A methionine on a helix of the target, a bacterial DUF4440 domain-containing protein, offers a flexible, nonpolar side chain that a nanobody can approach with more than one loop.

The target sequence is: MTQVRQAIEEENAKFGEAVRQADGAAIAGLYTEDATLLPPDSDLIKGRGGIEAFWKGGLQMGIKEAVLTTVDLSGGGDLAYEIGKFALKIQPEGQEPIEQKGKYVVVWKKAPDAGWKLHVDIWNSGPAATQGR

The starting nanobody, 114 residues long, is: QVQLVESGGGLVQVGGSLRLSCVVSGSSIEFFPLGWYRQAPGKRREMVADIGSGGRTYYAGSVKGRFTISRDNAKKTSYLQMNNVKPEDTGVYYCRLNAFIDYWGQGTQVTVSS

Predicted structure:
């Protein structure tokens, strides 16, 4: 489990780096090809193509930084689930930056020779963030 | 940059109809919920209607059966059809886009007169 946690934390760091680079394709590449994304208050999104379009939209909305912190991790074999916290830095063009915090569950799937990838990703907000007026 | 612009507000007689539009610029809307809120004089802003990215709708009890929210993702537009309006529907109507944070329009005034 320690090696699995380290590997997943490394994938979370790659997610943060892809966000900093505004690279939606790189973000989507961290998911399995048939992954499912479950954004709050939205229908689920299936498949890497739709996930890429979603994150490109988020980057266009002003997401600049994502910090992902693992809280709990469990599982066995080629499946693991992670409970984590996120902090997003969001700065829409011409507006003050804001930070949004929340929490997530990710089901990770290990592919042979490909390492751990996000397979199911669900999140929601924590306490309300300060928003501009 | 993302901007929301409402239109279609104005004066309408009790029992009449009005259609509000909200055009979003600066991003696609296909993956994000849209909504309409309103604020009457002396009251807090309240939800009127929401529509999810898959088209599922939700309405405040006070407008259910009278108002209809819809979306056109290709035109980046949300609509609120207001039928059988009542004096209680008077207020400023705000378009909402929920995309990691809430984006709001500047509002359009609806005034219901007898």
């Amino acid at each position: 489990m320690t090696q699995v946690r380290q590997a997943i934390e490394e994938e979370n760091a790659k997610f943060g780096e892809a966000v900093r680079q505004a690279d939606g394709a790189a973000i989507a590449g961290l998911y399995t090809e048939d992954a499912t994304l479950l954004p709050p208050d939205s229908d689920l999104i299936k498949g890497r193509g739709g996930i890429e379009a979603f994150w490109k939209g988020g980057l266009q909305m002003g997401i600049k930084e994502a910090v992902l912190t693992t809280v709990d991790l469990s599982g066995g074999g080629d499946l693991a689930y992670e409970i984590g916290k996120f902090a997003l830095k969001i700065q829409p063009e011409g507006q003050e930056p804001i930070e949004q915090k929340g929490k997530y569950v990710v089901v990770w799937k290990k592919a042979p020779d490909a390492g751990w990838k996000l397979h199911v990703d669900i999140w929601n907000s924590g306490p309300a963030a300060t928003q501009g007026r | 940059q993302v901007q929301l612009v409402e239109s279609g507000g104005g004066l309408v007689q009790v029992g009449g109809s009005l259609r509000l539009s909200c055009v979003v610029s600066g991003s696609s809307i296909e993956f994000f919920p849209l909504g309409w809120y309103r604020q009457a004089p002396g009251k807090r802003r309240e939800m009127v209607a929401d529509i999810g990215s898959g088209g599922r709708t939700y309405y405040a009890g006070s407008v259910k059966g009278r108002f209809t929210i819809s979306r056109d993702n290709a035109k980046k537009t949300s609509y609120l059809q207001m039928n059988n309006v009542k004096p209680e529907d008077t207020g400023v109507y705000y378009c909402r886009l929920n995309a990691f944070i809430d984006y709001w329009g500047q509002g359009t005034q609806v005034t219901v007169s007898s």

Both chains are numbered sequentially, with no antibody numbering scheme. All structures and binding changes here are computed from modelled interfaces, not measured.

The methionine is M61. Near it, target F54, W55, I63, L88, I90 and W123 form a hydrophobic surface, which the binder meets mainly with CDR3. A target loop carrying D41, S42 and D43 presents polar groups to CDR1 and CDR2. Each candidate is made from, and compared with, the best design so far, called the parent.

## Candidate 1: I101M

Binder I101, in CDR3, rests against target I90 and I98. As a result of I101M, predicted affinity roughly holds. Methionine keeps both contacts and also reaches target P92. This patch seems to accept either a branched or an unbranched hydrophobic chain. The parent stays.

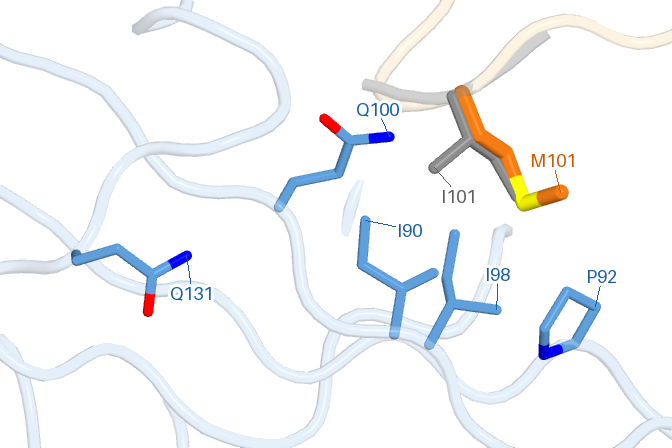
I101M near target I90, P92 and I98, with the old side chain gray, the new one orange and target residues blue. The close-ups each come from a single predicted structure, whose polar contacts are dashed; only those that persist from model to model count as bonds in the text.

## Candidate 2: F32Y

In CDR1, binder F32 lies against target F54 and M61. The computed affinity conferred by F32Y exceeds that of the parent. Tyrosine keeps M61 but leaves F54, and binder Y103 loses touch with target P92. The added hydroxyl might suit a partly exposed position, but the contacts do not explain the gain. F32Y is carried forward.

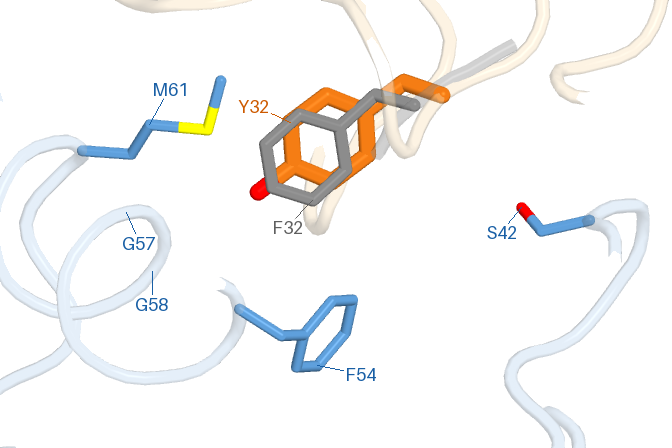
F32Y with target F54, G57, G58 and M61.

## Candidate 3: N98I

Binder N98, in CDR3, only grazes target D41. With N98I applied, predicted binding is about maintained. Isoleucine finds no lasting partner on the target, although binder F100 gains a contact with target L88. Position 98 probably contributes little directly, and the replacement is set aside.

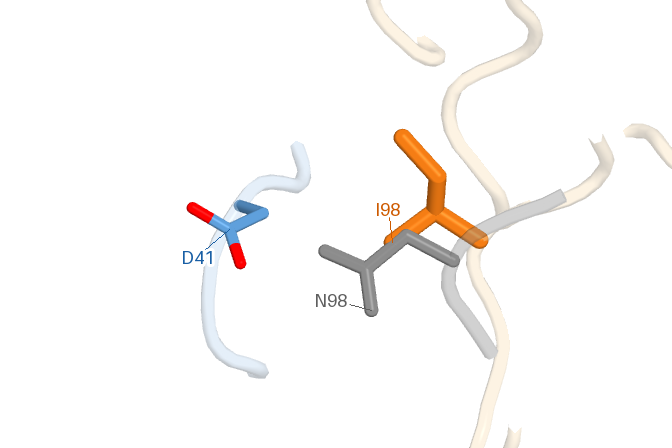
N98I beside target D41.

## Candidate 4: S27L

Binder S27, in CDR1, touches target M61. The S27L variant's modelled affinity rises above the parent's. Leucine covers target G57 as well as M61, while binder F100 gains target M61 and L88, and binder I101 gains target P92. Glycine has no side chain, so it leaves a flat stretch of helix where leucine can plausibly settle. This candidate becomes the parent.

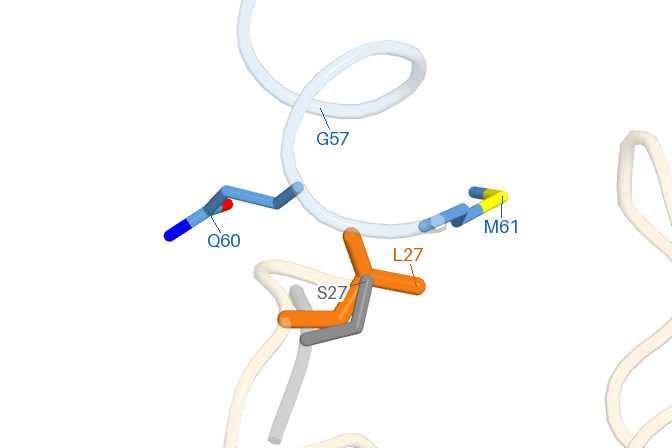
S27L with target G57, Q60 and M61.

## Candidate 5: L27Y

The next replacement puts tyrosine in place of binder L27, which covers target G57 and M61. L27Y appears in the model to impair binding. The ring leaves both residues for target Q60. Binder F100 also loses M61, though binder Y103 regains target P92. A rigid ring probably fits this spot less well than leucine, which is kept.

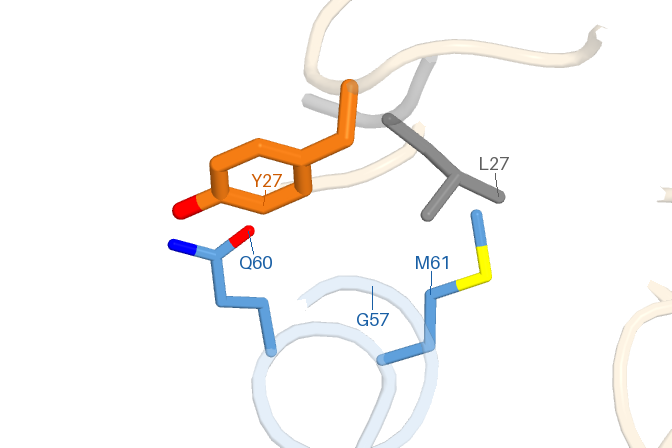
L27Y with target G57, Q60 and M61.

## Candidate 6: F31I and P33V

In CDR1, binder F31 lies against target I45, A53 and F54, and its backbone hydrogen-bonds to target S42. Binder P33 touches target D41. If F31I and P33V are introduced, the predicted verdict for binding is severe impairment. Isoleucine keeps the backbone bond and F54 but misses I45 and A53, while valine still touches D41. Losing the ring's reach is a plausible cause, though removing proline may also alter the loop. Neither replacement is kept.

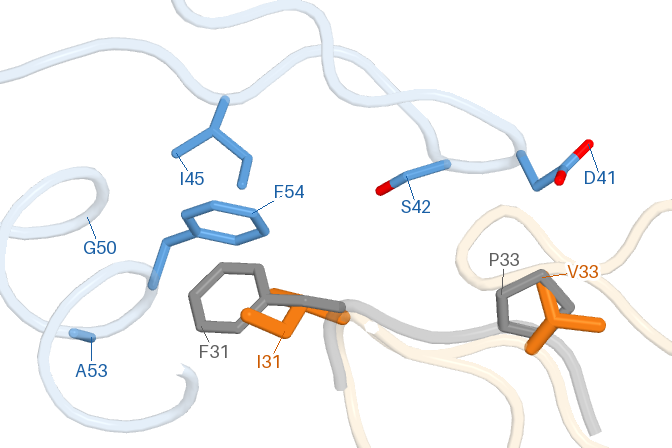
F31I and P33V with target D41, S42, I45, A53 and F54.

## Candidate 7: P33K and N98I

Binder P33 sits against target D41, which binder N98 only brushes. As a result of P33K and N98I together, predicted affinity increases. Lysine stays against D41 and forms a salt bridge with its carboxylate, whereas isoleucine remains marginal. Since N98I made little difference on an earlier parent, the charge pair is the likelier explanation, but P33K is not tested alone. Both are carried forward.

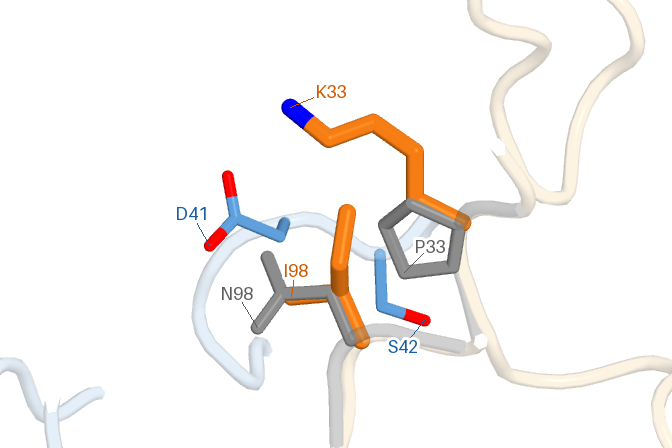
P33K and N98I with target D41 and S42.

## Candidate 8: L27W

Tryptophan now replaces binder L27 over target G57 and M61. The computed affinity conferred by L27W trails the parent's by a wide margin. The indole touches target Q60 and M61 but not G57. The parent's backbone hydrogen bond from binder G26 to Q60 disappears, as do the contacts of binder F100 with target M61 and W123. As with tyrosine, a bulky ring seems to disturb the surrounding fit. Leucine stays.

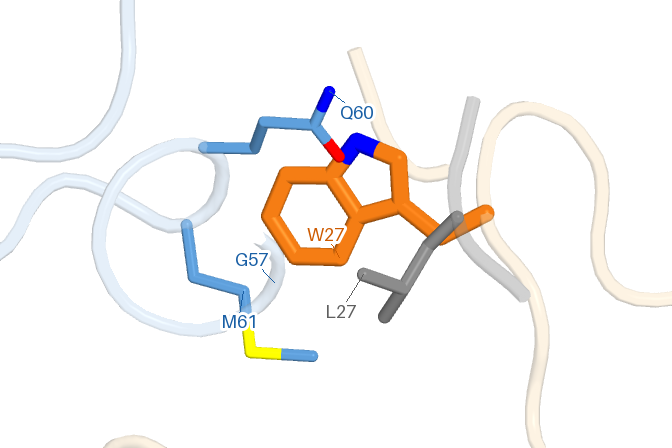
L27W with target G57, Q60 and M61.

## Candidate 9: I98F and F100Y

Binder I98 scarcely meets target D41. Binder F100, by contrast, nestles among target F54, W55, G58, M61, I63, L88 and W123, with a backbone hydrogen bond to target Q100. With I98F and F100Y applied, predicted binding is greatly reduced. The new F98 makes no stable contact, and Y100 loses both tryptophans while keeping the rest. A hydroxyl may be unwelcome in this pocket, but the pair alone cannot establish that. The parent is unchanged.

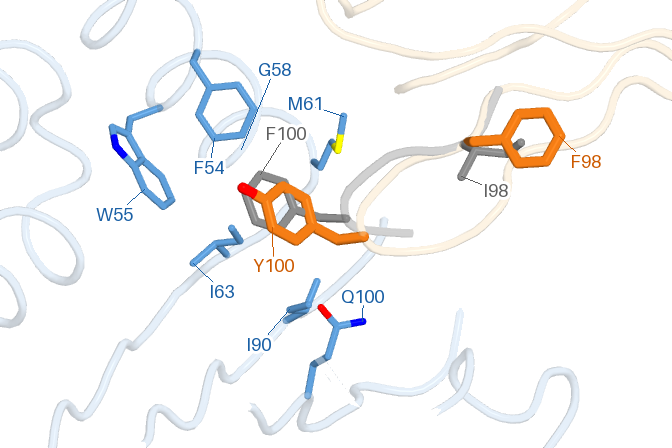
I98F and F100Y with target F54, W55, M61, I63 and Q100.

## Candidate 10: F31Y and K33E

Binder F31 spans target I45, A53 and F54, and binder K33 pairs with target D41. With F31Y and K33E, the variant's modelled affinity sinks far below the parent's. Tyrosine preserves the contacts of F31, and binder Y32 gains F54. Glutamate, however, puts a negative charge beside D41. Exchanging attraction for repulsion is a likely cause, although the tyrosine may share the cost. Both are discarded.

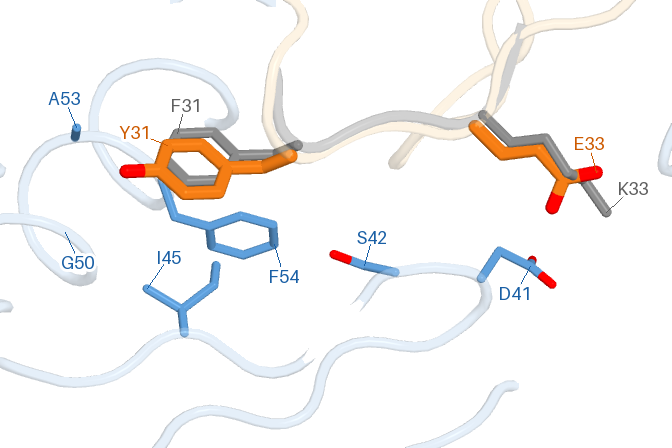
F31Y and K33E with target D41, S42, I45, A53 and F54.

## Candidate 11: F31Y and K33I

Tyrosine again replaces binder F31 at the patch around target I45, now with isoleucine replacing the K33 that pairs with target D41. F31Y and K33I appear in the model to impair binding severely. Y31 loses target A53 and hydrogen-bonds to the backbone of target G50. I33 touches D41 without a salt bridge, and binder F100 loses target W123. No like charges meet at position 33 here, so the missing bridge, the shared tyrosine or both may be responsible. The parent stands.

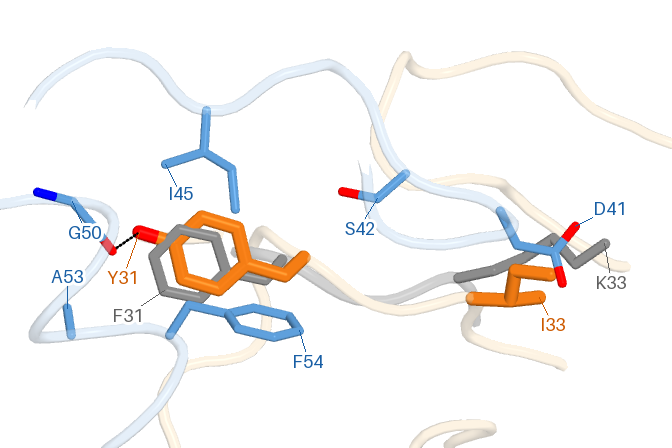
F31Y and K33I with target D41, I45, G50, A53 and F54.

## Candidate 12: S53R and D102Y

Binder S53, in CDR2, hydrogen-bonds to the backbone of target D43, while binder D102, in CDR3, has no regular target partner. If S53R and D102Y are introduced, the expected result is much weaker binding. Arginine bonds to the backbones of target D43 and L44, and Y102 stays clear of the target. Binder I98 closes on target D41, but binder K33 loses its salt bridge there. That loss may outweigh the added bond, though the replacements cannot be judged separately. Neither is retained.

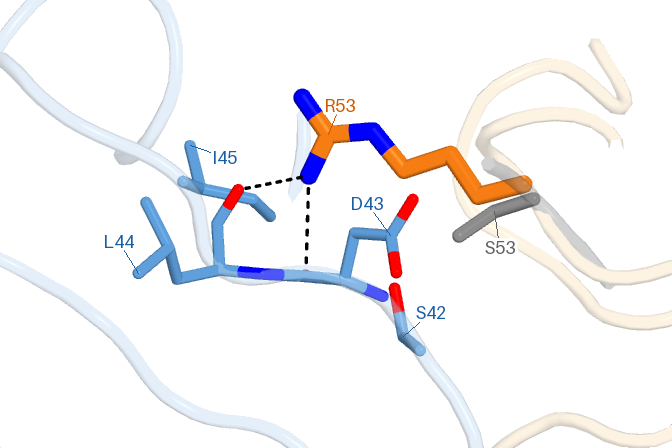
S53R with target S42, D43, L44 and I45.

## Candidate 13: Y32V and F100Y

Binder Y32 leans on target M61, and binder F100 fills the adjoining hydrophobic pocket. As a result of Y32V and F100Y, predicted affinity decreases sharply. The model cannot place this binder with confidence, so its contacts offer no explanation. Altering two aromatic residues around M61 may leave too little to define the fit. The parent remains.

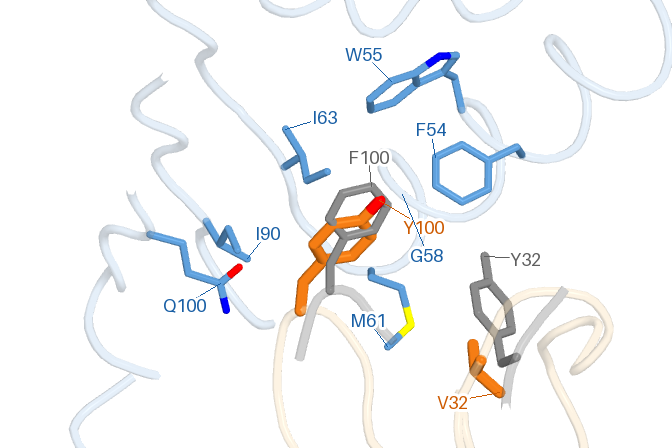
Y32V and F100Y with target F54, W55, M61, I63 and Q100.

## Candidate 14: F100Y

Here the only replacement is at binder F100, in the pocket that includes target W55 and W123. The computed affinity conferred by F100Y falls far short of the parent's. Both tryptophan contacts vanish, as in candidate 9, and binder I101 loses target I90. A buried hydroxyl needs room and a hydrogen-bond partner, and this pocket probably offers neither. F100Y alone could therefore account for the losses in candidates 9 and 13. Phenylalanine is kept.

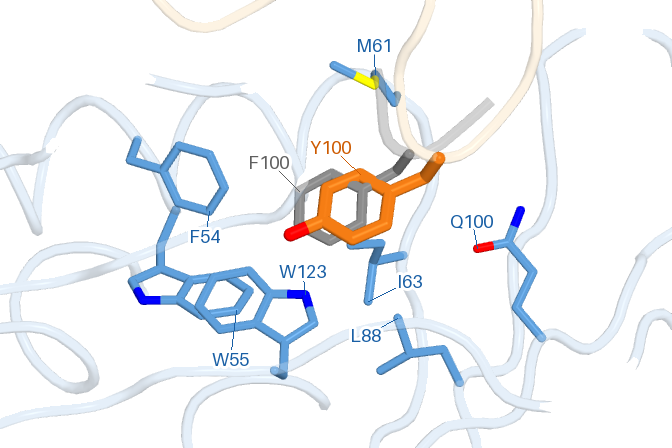
F100Y with target F54, W55, L88 and W123.

## Candidate 15: G26L

Binder G26, in CDR1, hydrogen-bonds through its backbone to target Q60. With G26L applied, predicted binding is reduced. L26 settles on target G57, Q60 and M61, binder S25 takes over the backbone bond, and binder V2 meets Q60 and M61. However, binder L27 loses G57 and M61, and binder K33 packs less closely with target D41. The loop seems to shift, so one leucine merely displaces another. Glycine stays.

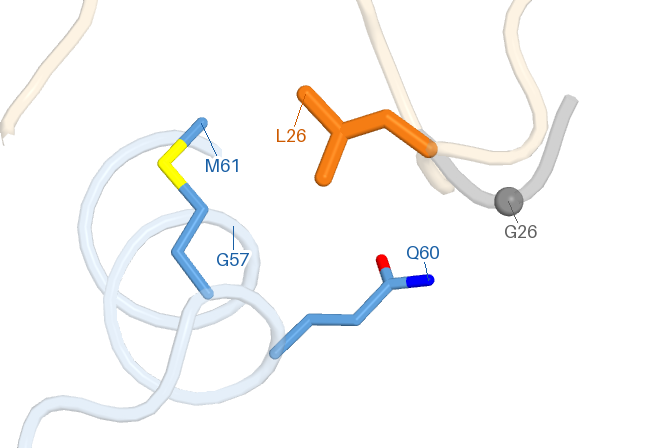
G26L with target G57, Q60 and M61.

## Candidate 16: Y32H and I98N

Binder Y32 touches target M61, and binder I98 skims target D41. With Y32H and I98N, the variant's modelled affinity sinks well below the parent's. Histidine still touches M61 and asparagine still skims D41, so the contacts do not explain this large drop. Candidate 3 casts suspicion on the smaller, more polar histidine, but position 98 could matter more now that K33 is present. Neither replacement is adopted.

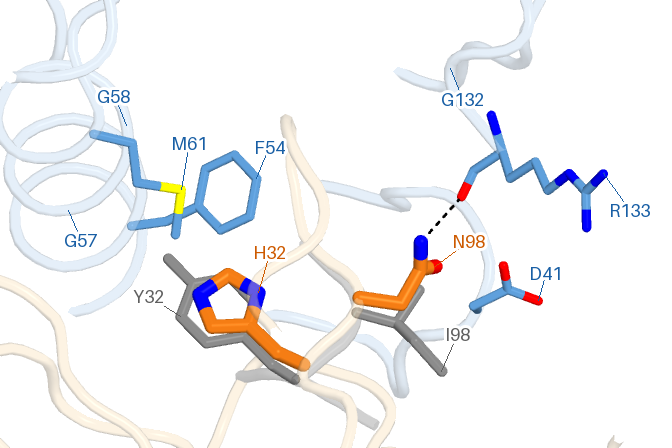
Y32H and I98N with target D41, F54, G57, G58 and M61.

## What the target asks of a binder

The best design is candidate 7, carrying S27L, F32Y, P33K and N98I. It is predicted to bind far better than the starting nanobody, with a confidently modelled interface.

Its sequence is: QVQLVESGGGLVQVGGSLRLSCVVSGLSIEFYKLGWYRQAPGKRREMVADIGSGGRTYYAGSVKGRFTISRDNAKKTSYLQMNNVKPEDTGVYYCRLIAFIDYWGQGTQVTVSS

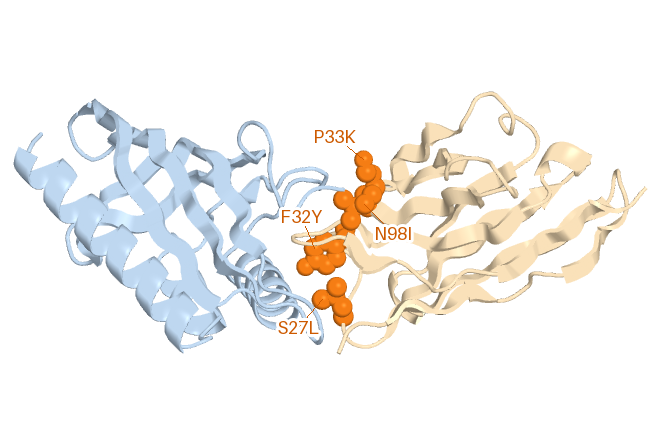
The final complex, with the target pale blue, the binder pale orange and side chains that differ from the start as orange spheres.

The predictions favor a hydrophobic center built on binder F100, whose plain ring suits the pocket between target F54, W55 and W123. Beside it, binder position 101 takes isoleucine or methionine. Around target M61, they favor leucine at binder position 27, glycine at 26 and tyrosine at 32.

On the polar side, the evidence comes from paired replacements and is less certain. It favors binder K33 opposite target D41, F31 across target I45, A53 and F54, and S53 against the backbone of target D43. Binder I98 makes little direct contact.

The changes to avoid in the binder are a hydroxyl on F100, aromatic bulk at 27, leucine in place of G26 and, probably, a negative charge at 33 or anything that breaks its salt bridge. Added contacts do not ensure stronger predicted binding, particularly when they displace those the parent already makes.